Designing a helical minibinder against a bacterial DUF4242 protein

The site on this bacterial DUF4242 domain-containing protein poses a mixed chemical problem. Small nonpolar side chains and a stretch of loop lie among acidic and basic residues on two helices, so a binder has to cover greasy surface while accommodating both charges and the polar backbone of the loop. Structures and changes in binding here all come from computation, not experiment.

Target sequence: MPQFVIEREMPGAGKLGPEELKGASQGSCNVLRELGPEIQWVHSYVTDDKIYCVYRAPSEELIRKHAVTAGFPANSIAQVRATIDPTTAE

Starting minibinder, 90 residues: SSSSRLEAIYEEAMRTMELFLRHNRDAIEEVGIDVEEVRRLFREALEAAAREVEGEDEDEAEDKFFEAQNRLVEAVMMLIFLRRLRRRRS

In silico complex, binder last:
Amino acid sequence: MPQFVIEREMPGAGKLGPEELKGASQGSCNVLRELGPEIQWVHSYVTDDKIYCVYRAPSEELIRKHAVTAGFPANSIAQVRATIDPTTAE
Amino acid sequence: SSSSRLEAIYEEAMRTMELFLRHNRDAIEEVGIDVEEVRRLFREALEAAAREVEGEDEDEAEDKFFEAQNRLVEAVMMLIFLRRLRRRRS
Repeated sequence: MPQFVIEREMPGAGKLGPEELKGASQGSCNVLRELGPEIQWVHSYVTDDKIYCVYRAPSEELIRKHAVTAGFPANSIAQVRATIDPTTAE
Repeated sequence: SSSSRLEAIYEEAMRTMELFLRHNRDAIEEVGIDVEEVRRLFREALEAAAREVEGEDEDEAEDKFFEAQNRLVEAVMMLIFLRRLRRRRS
């Protein structure tokens, strides 16, 4: 299954508290239930003013559909070509 | 066959905008935004995008529709956010 990294510009994202993050996550999950099992949210990294999301999906088109349906920014959508970590050096 | 594929891309974009409205209807109405006016603006923007992509290939058409959709849903979500802030302060 192809994997994607989505960059979302969300000013002040790093100041969101647990309840606000829970609400945003529930919104995403509601849309994922609508779109079906082929799109899968892996996790997201929340920084000061951006959220980087990792998804698995058969194509970028489904990533776009999730973004528009949920109303989340999708300023960059990049397909993962390789994953590396310290063990890659071994 | 390219004309019928462009129509299918347009219709899919419209269906996705309707999903956005369904998932966010309560939030839109809570802050006093007219859902029917938002729907009208979505239709107008997608019809304009369809005119811009006349003669372009399918990938460029899909990109133009996504750019229009993304811009519109971001604007609506920002408006909801700003109106909620005003309510908290009053």

The binder meets the site with its first and third helices. The target offers Asn30, Val31 and Glu34 on one helix, Glu61, Arg64, Lys65, Val68 and Thr69 on another, and then a loop from Gly71 to Ala74 leading to Ile77 in a strand. Each mutant carries one swap in the binder and is compared with the reference, the best design so far. A swap is carried forward only when its mutant becomes the reference.

L19V, in the first helix, ranks far lower than the starting design. Valine still meets the target's Thr69, as leucine does, but the binder's His23 loses its own contact with that threonine. A shorter, beta-branched side chain probably fills this space less well.

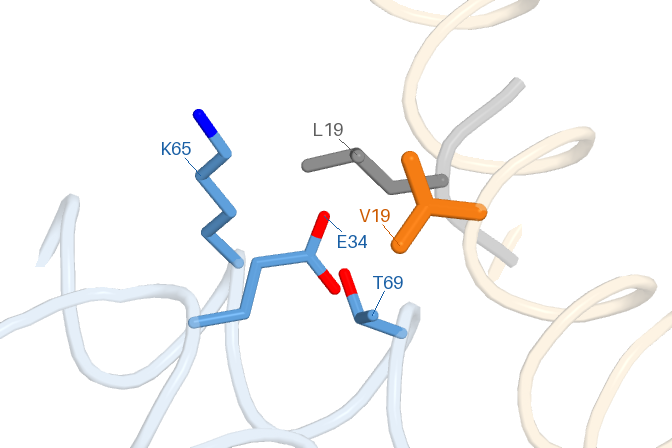
L19V beside target Glu34, Lys65 and Thr69, with the old side chain gray, the new one orange and target residues blue. The close-ups each come from a single predicted structure, whose polar contacts are dashed; only those that persist from model to model count as bonds in the text.

L19M is computed to be favorable and becomes the reference. Methionine keeps the contact with the target's Thr69 and extends to Glu34 and Lys65, which suggests that reach matters here. Elsewhere, the binder's Phe66 picks up target Ile77, and its Asn70 gains a hydrogen bond to the backbone of target Ala74.

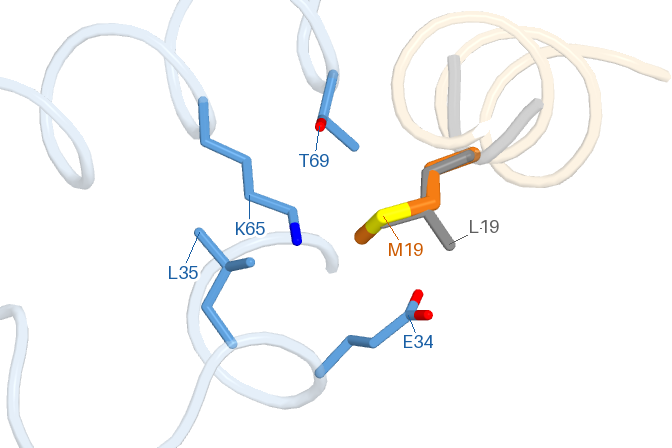
L19M with target Glu34, Leu35, Lys65 and Thr69.

With N24Q, predicted binding is essentially unchanged. Both amides only graze the target's Thr69 and Ala70 from the first helix, so the extra length finds no use. The hydrogen bond from the binder's Asn70 disappears at no evident cost.

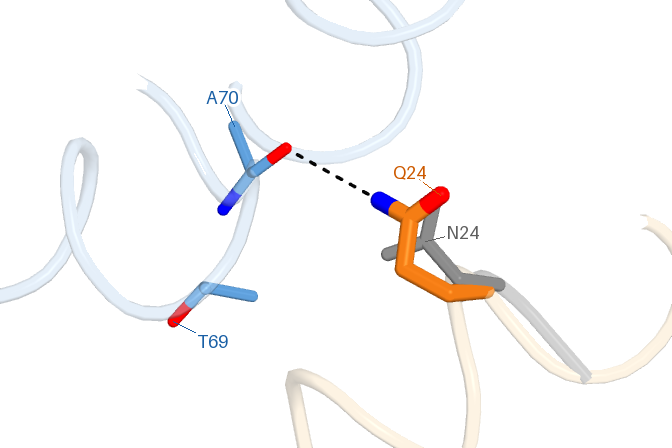
N24Q near target Thr69 and Ala70.

F66Y, in the third helix, ranks about level with the reference. The ring still rests against the target's Arg64 and Val68, although the Ile77 contact and the hydrogen bond from binder Asn70 are lost. The added hydroxyl seems tolerated but brings no advantage.

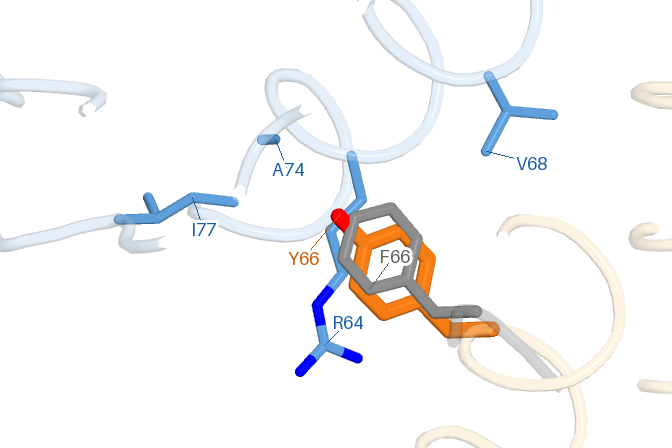
F66Y with target Arg64, Val68, Ala74 and Ile77.

Q69L is expected to reduce affinity. Leucine touches the target's Val68 just as glutamine does from the third helix, while the binder's Phe66 loses Ile77 and its Asn70 loses the backbone bond. The neutral tyrosine mutant shares those losses, so the contacts do not explain this drop.

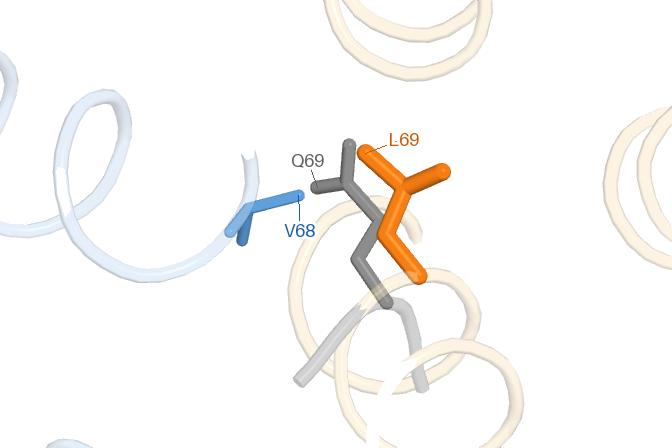
Q69L next to target Val68.

Predicted binding is much weaker with F66M. Methionine makes no lasting contact where the ring covers the target's Arg64, Val68 and Ile77. Other losses include the salt bridge from binder Asp63 to target Arg64 and the contact of binder Met19 with target Lys65. A flexible chain apparently cannot replace the flat aromatic face.

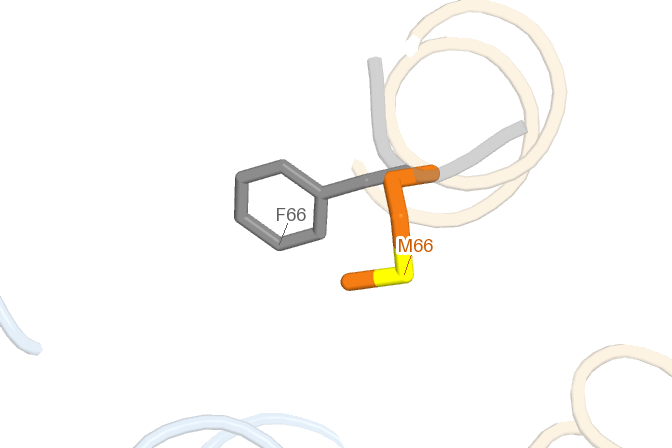
F66M, with the old binder laid onto the new pose and no target residue close enough to be drawn.

F20Q, in the first helix, ranks lower. Glutamine keeps the ring's target partners, Thr69 and Gly71, and adds Val68. The binder's Asn24 and Val73 also gain contacts, while its Met77 loses target Gly71. The likely lesson is that extra contacts do not make up for removing a broad nonpolar cover from this patch.

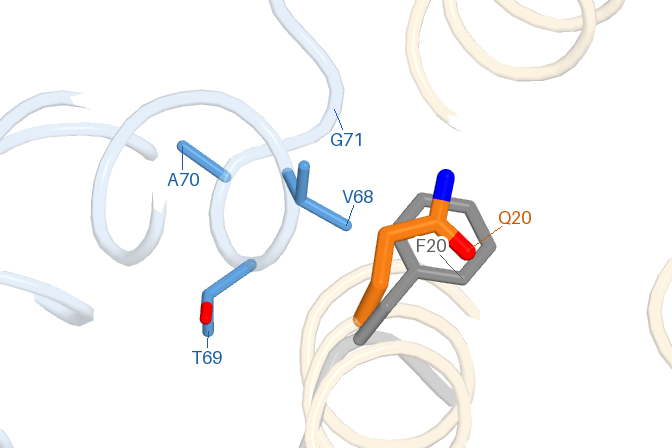
F20Q with target Val68, Thr69, Ala70 and Gly71.

E74K leaves predicted affinity about where it is. The binder's glutamate, in the third helix, lies against the target's Pro73, whereas lysine finds no stable partner, and the bond from binder Asn70 lapses. Neither the charge nor the proline contact appears to count for much at this position.

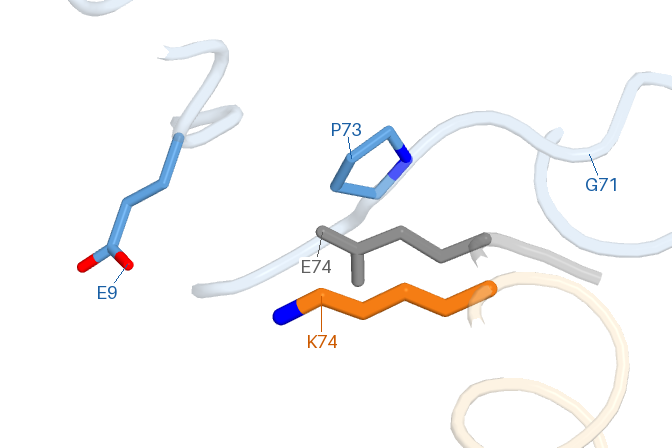
E74K near target Glu9, Gly71 and Pro73.

Q69V is computed to be strongly unfavorable. Unlike glutamine, valine scarcely reaches the target's Val68. The binder's Thr16 and Met19 both lose target Lys65, though Met19 gains Leu35, and the bridge from binder Asp63 to target Arg64 breaks. Since leucine also falls short, glutamine's unbranched length or its polar tip may be what suits this spot.

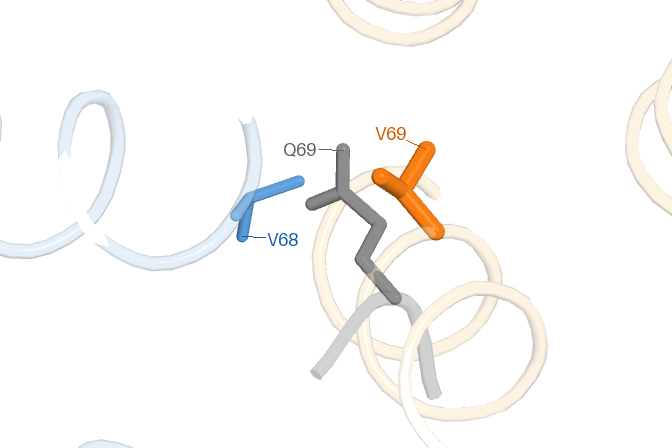
Q69V next to target Val68.

For R22P, predicted binding is weaker. The binder's arginine forms a salt bridge with the target's Glu34, and proline offers nothing in its place. Proline also lacks the backbone NH that a helix needs, so the cost could come from the lost bridge, a strained first helix, or both.

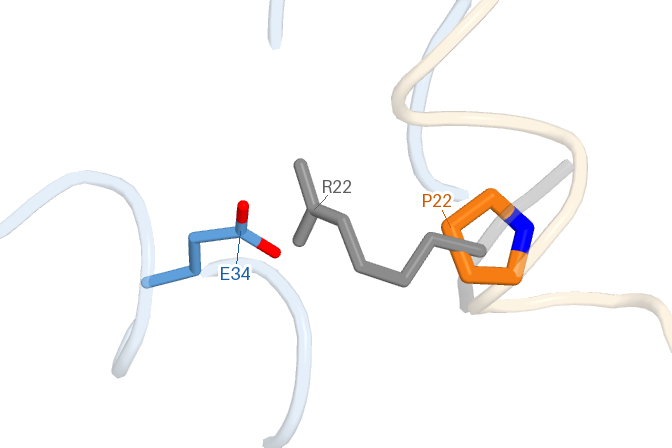
R22P beside target Glu34.

H23K ranks far below the reference. Histidine, in the first helix, sits against the target's Asn30, Val31 and Thr69 and hydrogen-bonds to Glu34. Lysine turns that bond into a salt bridge but loses Asn30, and the binder's Met19 loses target Glu34 and Lys65. The ring's shape seems to be worth more than a full positive charge.

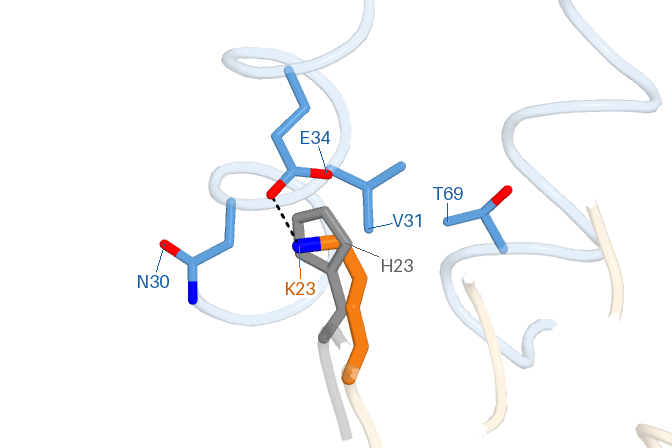
H23K among target Asn30, Val31, Glu34 and Thr69.

F66D is expected to reduce affinity sharply. Aspartate holds none of the ring's contacts and forms no bridge with the target's Arg64, despite the opposite charge. The binder's Thr16, Asp63 and Gln69 also lose contacts. A small carboxylate is presumably a poor cover for target Val68 and Ile77.

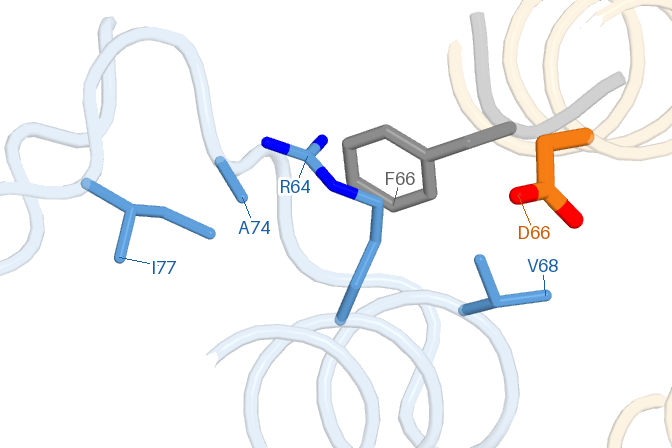
F66D with target Arg64, Val68, Ala74 and Ile77.

E62K ranks higher and joins L19M in the reference. The binder's glutamate, in the third helix, lies close to the target's Glu61, placing like charges together. Lysine forms a salt bridge there instead, and trading repulsion for attraction plausibly accounts for the gain.

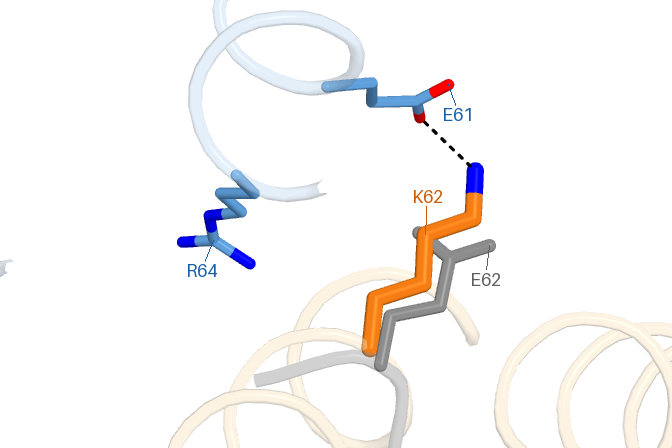
E62K near target Glu61 and Arg64.

H23S makes predicted binding much weaker. Serine only brushes the target's Val31, Glu34 and Thr69, losing both Asn30 and the hydrogen bond to Glu34. Together with the lysine result, this suggests that the position needs histidine's combination of a compact ring and a polar edge.

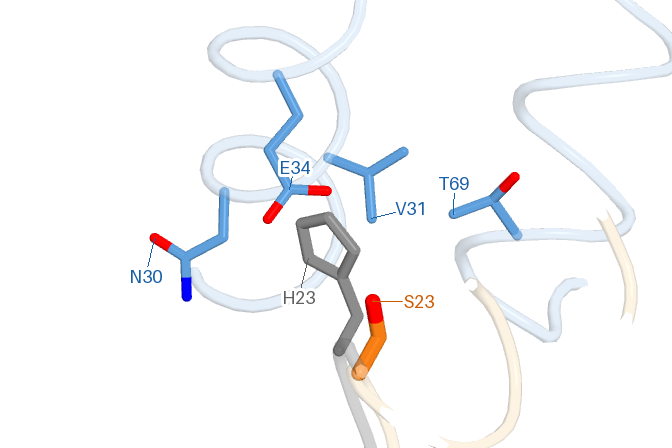
H23S among target Asn30, Val31, Glu34 and Thr69.

N70Q is expected to enhance affinity and is added to the reference. In the preceding reference, this third-helix asparagine makes only glancing contact with the target's loop. Glutamine hydrogen-bonds to the backbone of Phe72 and Ala74 and leans on Pro73, so one more methylene appears to bring the amide into proper range. The gain comes even though binder Val73 loses target Val68 and binder Glu74 loses target Pro73.

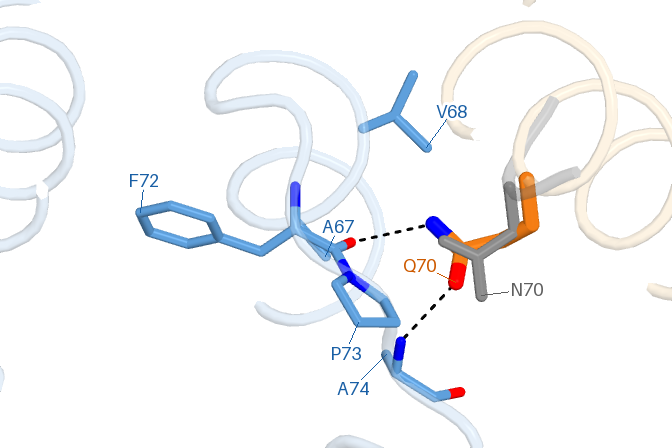
N70Q with target Ala67, Val68, Phe72, Pro73 and Ala74.

F66L is computed to be highly unfavorable. Leucine keeps the target's Arg64 but misses Val68 and Ile77. The binder's Val73 regains target Val68, yet the salt bridges from its Lys62 and Asp63 break, and its Gln70 slips off target Pro73. Across the swaps at this position only tyrosine holds level, which points to a need for an aromatic ring.

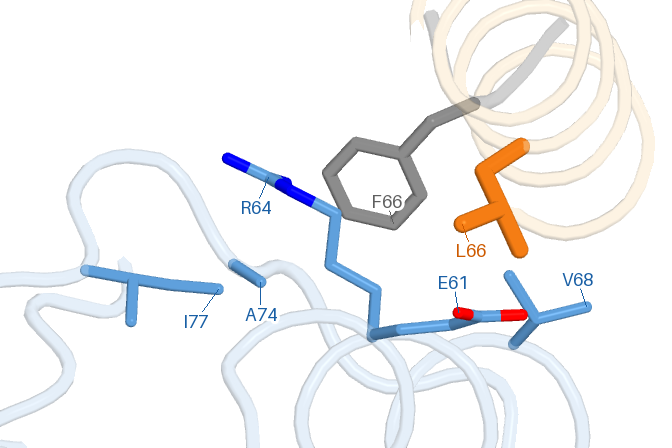
F66L with target Glu61, Arg64, Val68, Ala74 and Ile77.

E12A makes no appreciable difference to the ranking. The first-helix glutamate forms a salt bridge with the target's Lys65, and alanine has no regular contact at all. That bridge may contribute little because water competes for both charges.

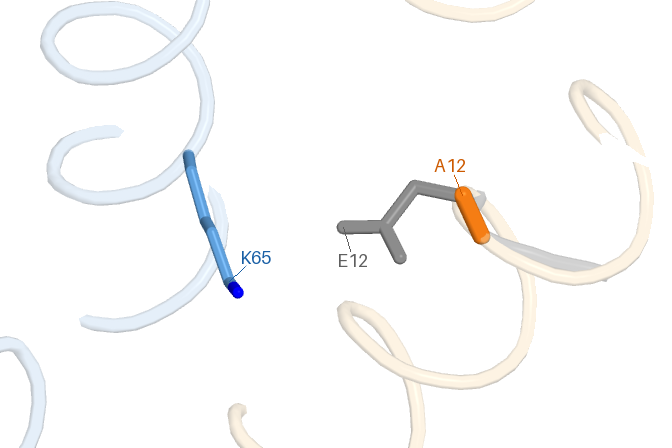
E12A beside target Lys65.

The best design overall is L19M/E62K/N70Q. It ranks far higher than the starting design, and its interface is predicted with confidence.

Final sequence: SSSSRLEAIYEEAMRTMEMFLRHNRDAIEEVGIDVEEVRRLFREALEAAAREVEGEDEDEAKDKFFEAQQRLVEAVMMLIFLRRLRRRRS

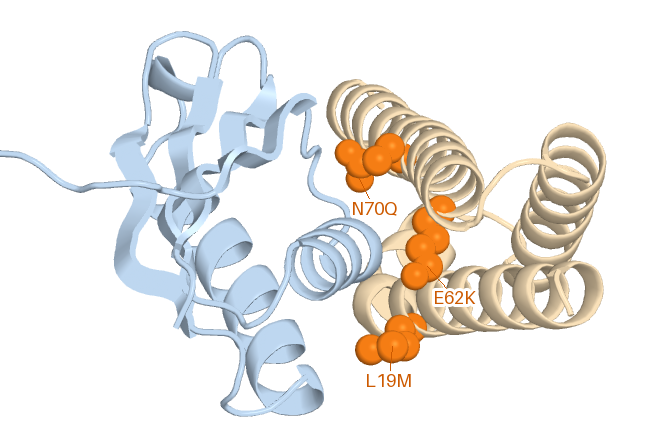
The final complex, with the target pale blue, the binder pale orange and the side chains that differ from the start as orange spheres.

The predictions favor a binder that covers the target's Val68, Thr69 and Gly71 with large, well-fitted side chains. On the binder, that means an aromatic ring at position 66 over target Arg64 and Val68, phenylalanine at 20 over Thr69 and Gly71, and a long, flexible methionine at 19 spanning Glu34, Lys65 and Thr69. Histidine at 23 is preferred between target Asn30, Val31, Glu34 and Thr69.

Around this center, the predictions favor glutamine at binder position 69 against target Val68, glutamine at 70 to reach the loop backbone, lysine at 62 facing target Glu61, and keeping arginine at 22 facing target Glu34. Binder positions 12, 24 and 74 tolerate the swaps tried. The choices computed to be unfavorable are valine at 19, leucine or valine at 69, proline at 22, an acid at 62, and giving up the rings at 20, 23 or 66, even for a side chain that promises a salt bridge or more contacts.